# Fitting a minibinder to a phage head-tail connector protein

An arginine stands on one helix of our target, the phage head-tail connector protein, offering a partner both a positive tip and a long hydrocarbon stem. Around it lie a neighboring helix, a short loop and the start of the chain. Our binder is a helical miniprotein of 89 residues. Nothing here is measured: structures and binding effects alike are computed predictions.

Target sequence: MDMIELFKASVPEENSEELIMQYLDTAQSIILAHRFPFGTDRTEVEPQYKGLQLRIAIDLYNKRGAEGEKAHSENGVSRTYESSWVSQQLLDEIVPKAEVL

Starting binder: SQRDRAVKEAKKLYKKYGKESDAVKKAYKAFEILVENLGSPEDLLRDAIAILESNLKYNEREGKKKDAKAIKKLIKDLKKVLKNVLKNQ

The two are predicted to dock like this:
Amino acid sequence: MDMIELFKASVPEENSEELIMQYLDTAQSIILAHRFPFGTDRTEVEPQYKGLQLRIAIDLYNKRGAEGEKAHSENGVSRTYESSWVSQQLLDEIVPKAEVL
Amino acid sequence: SQRDRAVKEAKKLYKKYGKESDAVKKAYKAFEILVENLGSPEDLLRDAIAILESNLKYNEREGKKKDAKAIKKLIKDLKKVLKNVLKNQ
């Protein structure tokens, strides 16, 4: 699924594919952290979570003023803070799973 | 099938409001991508609505009142299609 084109349709003002990928990657990290609370070697979400990745990336982008403040803080705090800016309804779509490493 | 009916109805709605708005015309391409990649009518409609809600905020911020109005109508009608899909499961 062409995630960059779908993101561009959602936020027509954004022309930087590099920045778009940063939001998509951040959304992916959030999903993987909630999906696999005990850790994972995965670098990509499962196919059934690609739509949620898009919706979380859009949500993060539309709150980007507040995200800029998070990015100024600490790395560990920034990761937790990014998660807390995502709508709880989106996070609730993630079903935790144990993965054998 | 339920999916084929939902997709057909949604395409009619995009076409209807695309006559009023270039923003809706452009958004139709994103809907085609969703249709090609998502098998579930619920998932494709949820993603379509999320894209449009974000696009609406952009058009409202830019003062593009005609585009914003058309997008609002499209979102409202797509939510009805989604409700019907969920009701018939």

Each step makes one mutation in the parent, the best binder so far, and only an improvement replaces that parent.

## 1. N37F

Q: What is the expected effect of N37F on binding, relative to the parent?

A: It is likely to be severely impaired. Asn37, in the binder's second helix, rests against the target's Met1. With phenylalanine there, no reliable bound arrangement emerges. An aromatic ring can suit a methionine, but this spot may lack the room or need a polar amide.

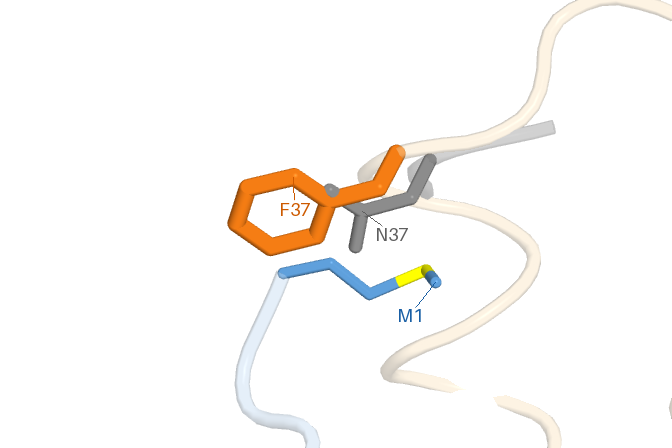
N37F beside target Met1, with the old side chain gray, the new one orange and target residues blue. Each close-up shows one of several predicted models, with close polar atoms joined by dashes; the text goes by what most predictions agree on, which may be fewer bonds.

## 2. A30M

Q: Would A30M hurt how this binder sticks to the target?

A: Yes, it is predicted to hurt badly. Ala30, also in the second helix, only grazes the target's Leu6 and Ala9. That looks like a gap to fill, yet the methionine variant has no dependable placement on the target. The helices probably lie too close for a long side chain.

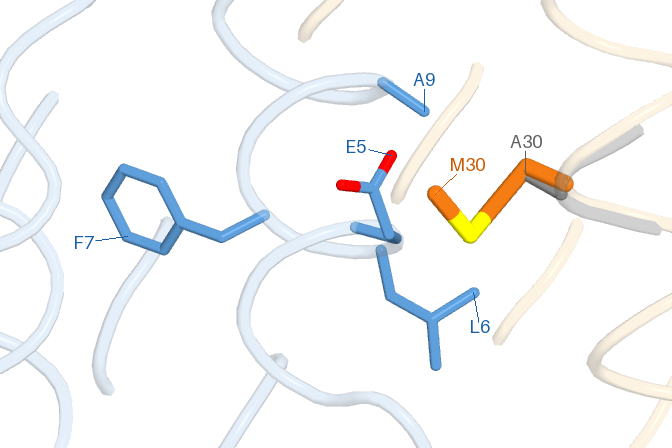
A30M, laid onto the parent's pose, with target Glu5, Leu6, Phe7 and Ala9.

## 3. A30L

Q: Good or bad for predicted binding: A30L?

A: Very bad. Leucine is shorter than methionine and comfortable in helices, but it too leaves the complex uncertain. Alanine's light touch on the target's Leu6 and Ala9 seems to reflect a shortage of space.

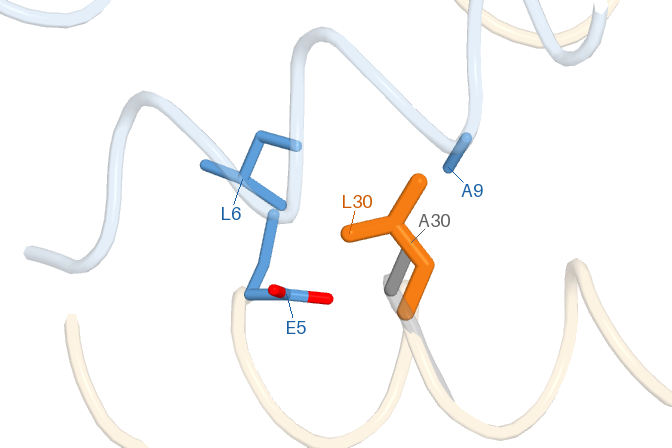
A30L, laid onto the parent's pose, with target Glu5, Leu6 and Ala9.

## 4. S54M

Q: Would S54M help or hurt the interaction?

A: Hurt, and heavily, by the prediction. Ser54, in the binder's third helix, nestles against the target's Ser10 and hydrogen bonds to that residue's backbone and to Asn62. Methionine adds bulk and removes the hydroxyl, and no convincing complex results. Either change could be responsible.

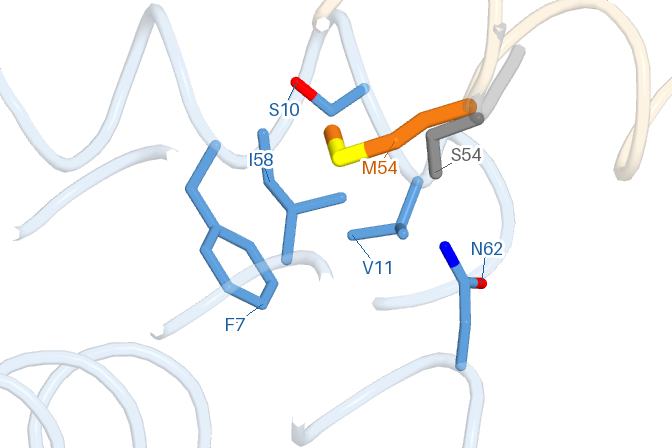
S54M, laid onto the parent's pose, with target Phe7, Ser10, Val11, Ile58 and Asn62.

## 5. L34Y

Q: Is the L34Y variant expected to bind worse?

A: Yes, far worse. Leu34, in the second helix, makes a hydrophobic contact with the target's Leu6. The tyrosine variant finds no trustworthy docking position. A longer, rigid ring with a polar tip presumably fits poorly where leucine meets leucine.

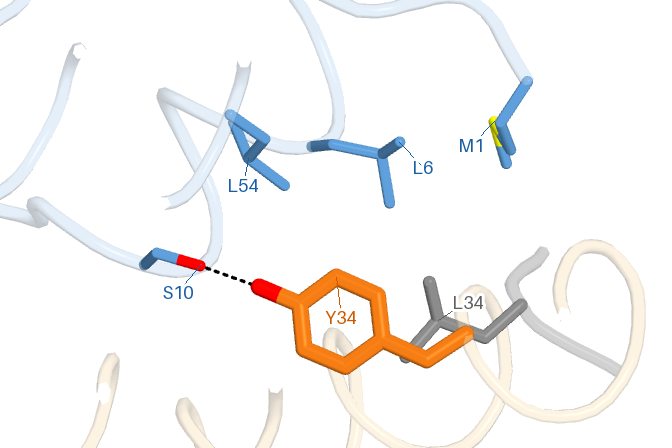
L34Y with target Met1, Leu6, Ser10 and Leu54.

## 6. K57M

Q: Is the binder predicted to be worse than its parent after K57M?

A: No, it is predicted to bind better. Lys57, in the third helix, has no lasting contact with the target, whereas methionine lies against the target's Asn62. Elsewhere, binder Ile33 reaches target Glu5, and binder Tyr58 touches target Val11 and hydrogen bonds to Asn62.

Methionine keeps much of lysine's reach without a charge that needs water, which may let it settle onto this surface. K57M is carried forward.

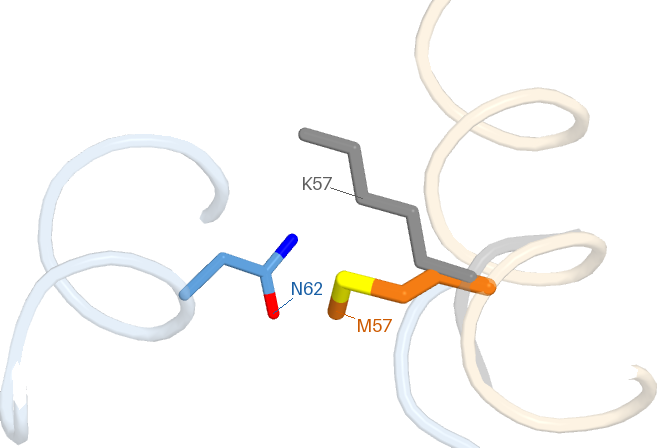
K57M beside target Asn62.

## 7. I51Y

Q: How should I51Y bind, compared with the parent?

A: Much more weakly, by the prediction. Ile51, in the third helix, sits among the target's Ala9, Ser10 and Leu54, touching both target helices. Tyrosine leaves the binding arrangement unresolved. A compact branched side chain apparently fits this hollow in a way that a large flat ring cannot.

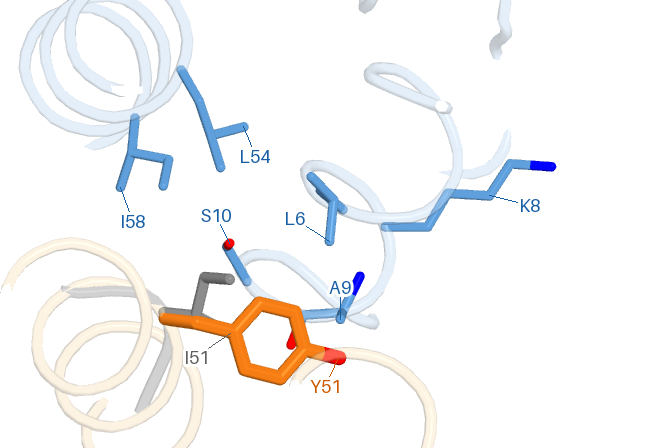
I51Y, laid onto the parent's pose, with target Leu6, Lys8, Ala9, Ser10, Leu54 and Ile58.

## 8. N55H

Q: Would N55H hurt the binder's hold on the target?

A: Yes, a large loss is predicted. Asn55, in the third helix, hydrogen bonds to the backbone of the target's Ala9, and its own backbone bonds to that of Ser10. With histidine, no credible complex appears. Histidine can form hydrogen bonds too, but its ring probably cannot reproduce the amide's geometry.

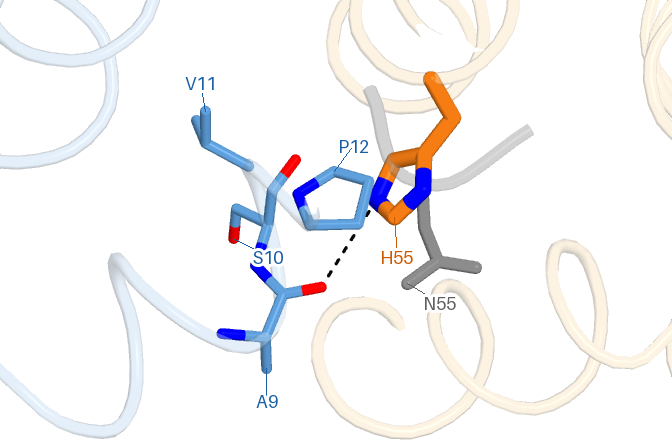
N55H with target Ala9, Ser10, Val11 and Pro12.

## 9. D22K

Q: Is D22K good or bad for binding?

A: Good, according to the prediction. Position 22 lies in the second helix, and neither aspartate nor lysine there keeps any contact with the target. Elsewhere, binder Arg46 comes to rest against the target's Arg55.

Local contacts do not explain the gain. The target is acidic overall, so trading a negative charge for a positive one might help from a distance. D22K joins K57M in the parent.

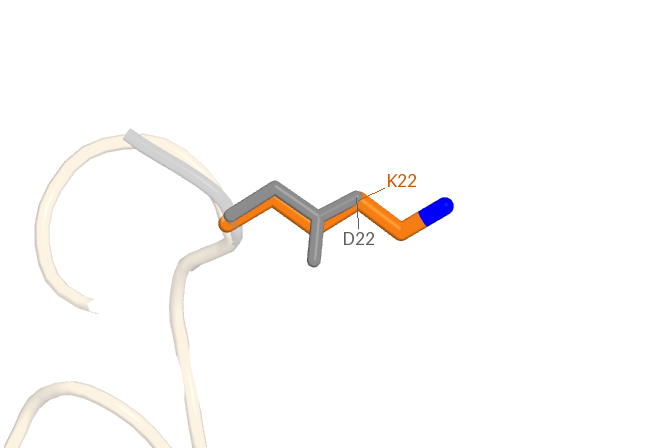
D22K, with no target residue close enough to be drawn.

## 10. S54P

Q: Does S54P help or hurt the computed interaction?

A: It hurts greatly. Proline touches the target's Ile58 but gives up the serine's hydrogen bonds to Ser10 and Asn62. Binder Ile51 gains a backbone hydrogen bond to target Ser10, while binder Asn37 loses one to the backbone of target Met1. Binder Arg46 and Asp47 stop lying against the target's Arg55.

Proline may distort the third helix. It also shares methionine's lack of a hydroxyl, which suggests that size alone is not the issue.

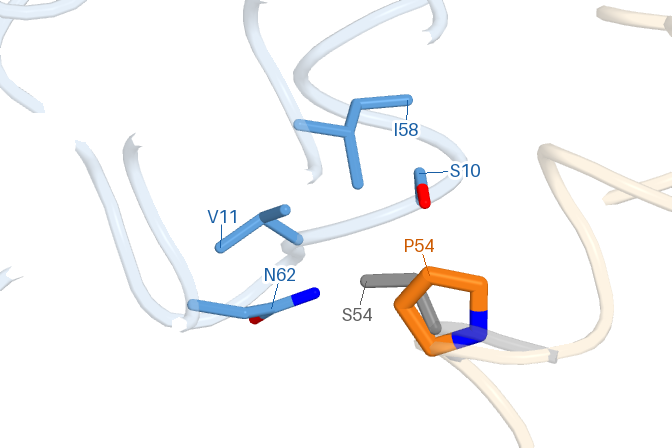
S54P with target Ser10, Val11, Ile58 and Asn62.

## 11. A30L

Q: With K57M and D22K now in the parent, is the A30L variant going to bind worse?

A: Yes, the prediction is far worse. Ala30 still just brushes the target's Leu6 and Ala9, and leucine again leaves no reliable complex. Gains elsewhere do not appear to have made room here.

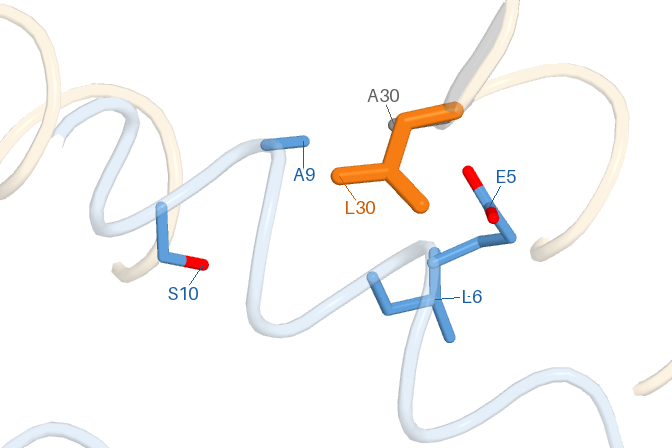
A30L, laid onto the parent's pose, with target Glu5, Leu6, Ala9 and Ser10.

## 12. I33Y

Q: After I33Y, do we expect a worse binder than the parent?

A: Yes, a much worse one. Ile33, in the second helix, leans on the target's Glu5 and Leu6. The tyrosine variant cannot be placed with confidence. As at positions 30, 34 and 37, a likely reading is that this face of the helix has little space for extra bulk.

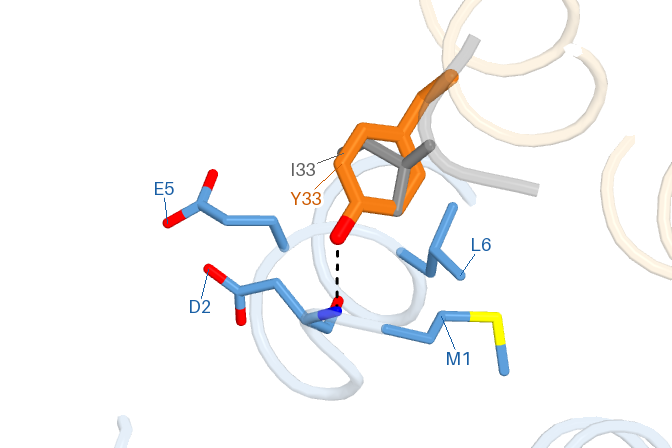
I33Y with target Met1, Asp2, Glu5 and Leu6.

## 13. D47T

Q: What binding outcome do we expect from D47T, relative to the parent?

A: Likely an improvement. Asp47, in the third helix, contacts the target's Gly51 and Arg55 and forms a salt bridge with that arginine. Threonine only skims Gly51, Leu54 and Arg55. Binder Asp43, one turn away, takes over the salt bridge, although binder Arg46 now has its positive charge near Arg55. Binder Tyr58 loses its contact with target Val11 and its hydrogen bond to Asn62.

Perhaps a small neutral residue is easier to bury here while Asp43 handles the charge, but the contacts do not settle it. D47T is carried forward.

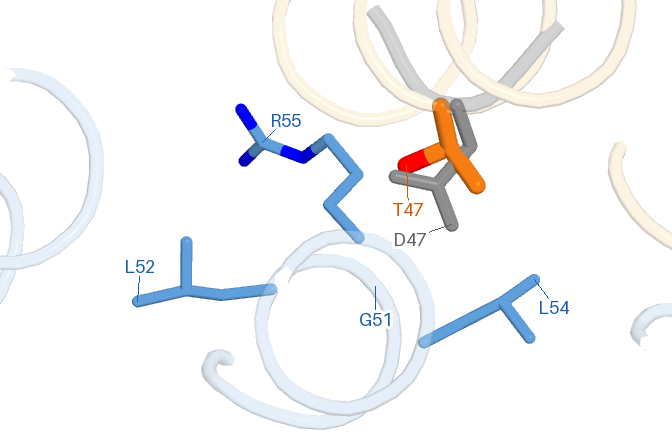
D47T with target Gly51, Leu52, Leu54 and Arg55.

## 14. T47Y

Q: Would T47Y hurt how the binder sticks?

A: Yes, it is expected to hurt severely. Thr47's light contact with the target's Gly51, Leu54 and Arg55 gives way to a complex with no dependable arrangement. Glycine lets a partner helix approach closely, which would explain why aspartate and threonine fit opposite it and tyrosine does not.

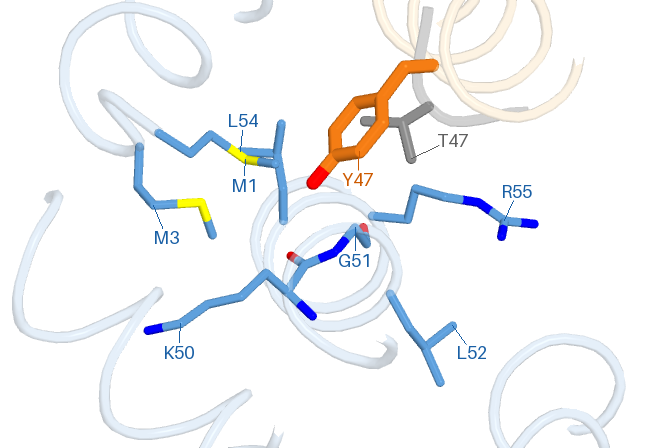
T47Y with target Met1, Met3, Lys50, Gly51, Leu52, Leu54 and Arg55.

## 15. R61Q

Q: Good or bad for binding: R61Q?

A: Neither, as predicted. Arg61, in the third helix, forms a salt bridge with Glu13 in the target's loop, while glutamine makes no persistent contact. Binder Tyr58 meanwhile touches target Val11 and Asn62 and regains its hydrogen bond to the latter. The salt bridge may be worth little at this edge, or Tyr58 may compensate. The parent keeps Arg61.

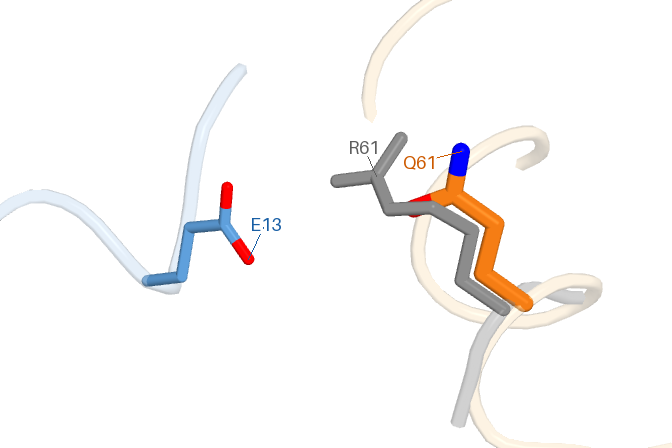
R61Q beside target Glu13.

## 16. L38V

Q: Would L38V help or hurt the modelled interaction?

A: Neither, really. Leu38, in the loop after the binder's second helix, touches the target's Met1 and Gly51. The shorter valine only grazes Met1, so leucine's extra reach seems to contribute little. Without a gain, Leu38 stays.

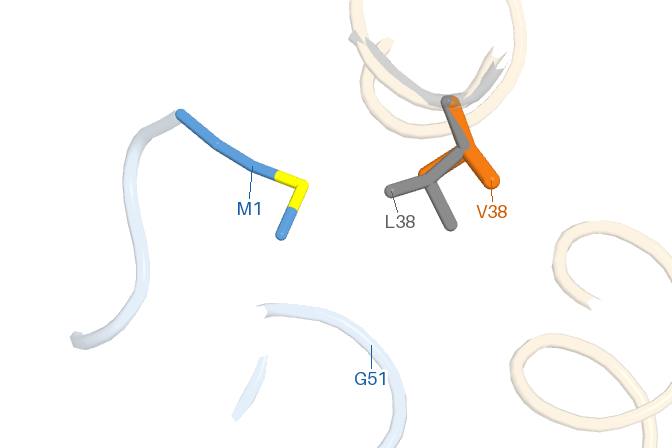
L38V with target Met1 and Gly51.

## 17. L38I

Q: Is the L38I variant predicted to bind worse?

A: No, about equally. Isoleucine keeps the contact with the target's Met1 but not with Gly51, and binder Asp43 loses its salt bridge to target Arg55. This loop position seems tolerant of aliphatic shape, and that salt bridge may be dispensable. The parent is unchanged.

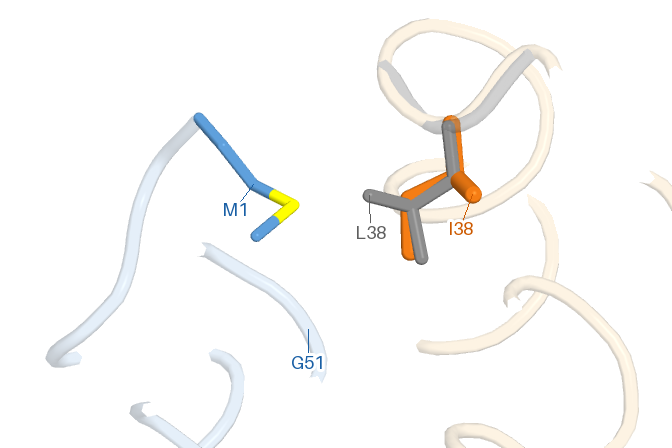
L38I with target Met1 and Gly51.

## 18. S54Y

Q: Is this a worse binder than the parent after S54Y?

A: Yes, it is computed to bind far worse. Tyrosine spreads across the target's Ser10, Ile58 and Asn62 and hydrogen bonds to Asp59, but the serine's bonds to the Ser10 backbone and Asn62 are gone. A broader contact is not necessarily a better one. Methionine, proline and tyrosine all lack a hydroxyl close to the backbone, which is probably what this position needs.

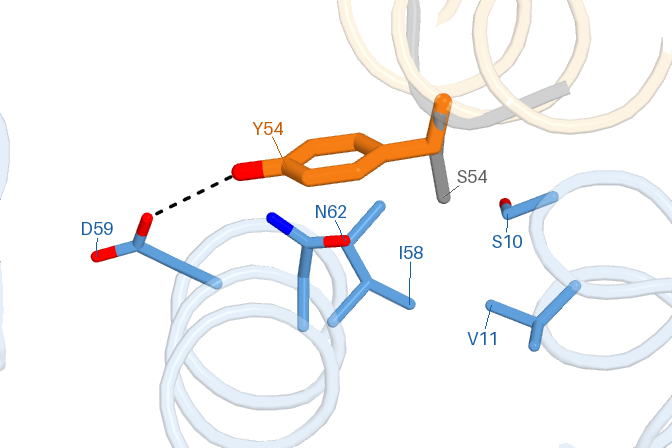
S54Y with target Ser10, Val11, Ile58, Asp59 and Asn62.

## 19. Y58F

Q: What is the expected outcome of Y58F, relative to the parent?

A: Binding is likely comparable. Tyr58, in the third helix, lies against Pro12 and Glu13 of the target's loop, and phenylalanine does the same. The ring appears to supply the contact, with the hydroxyl adding little in this parent. Tyr58 is retained.

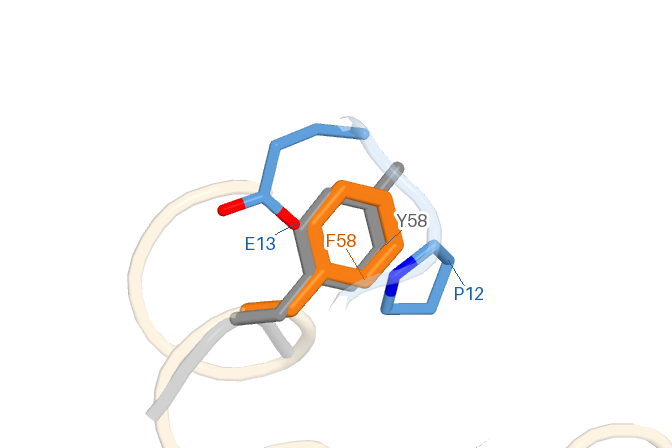
Y58F with target Pro12 and Glu13.

## What this target wants

The best design carries D22K, D47T and K57M. Its interface is confidently modelled, and it is predicted to bind far better than the starting binder.

Final binder: SQRDRAVKEAKKLYKKYGKESKAVKKAYKAFEILVENLGSPEDLLRTAIAILESNLMYNEREGKKKDAKAIKKLIKDLKKVLKNVLKNQ

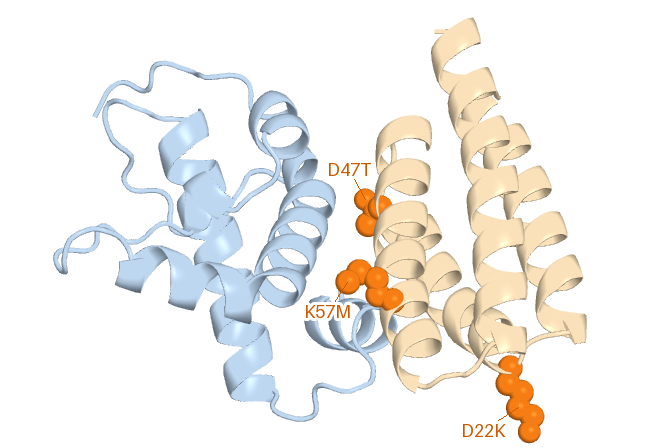
The final complex, with the target pale blue, the binder pale orange and side chains that differ from the start as orange spheres.

The predictions favor a close fit of modest side chains. Binder Ile33, Leu34 and Ile51 provide aliphatic contact around the target's Leu6, Ala9 and Leu54, with a small Ala30 alongside and Asn37 against target Met1. Binder Ser54 and Asn55 supply short polar groups that hydrogen bond to the target backbone at Ser10 and Ala9, and Ser54 also reaches Asn62.

Near the target's Gly51 and Arg55, the predictions favor a small neutral threonine at binder position 47, with Asp43, Arg46 and Ala50 attending the arginine. They prefer methionine to lysine at 57, against target Asn62, and lysine to aspartate at 22, away from the interface. The binder's edges are more forgiving: leucine, valine or isoleucine serves at 38, tyrosine or phenylalanine at 58, and arginine or glutamine at 61.

What the predictions disfavor is bulk at binder position 30, rings at 33, 34, 37, 47, 51 and 55, and the loss of serine at 54. On this target, a light contact need not mean there is space to fill.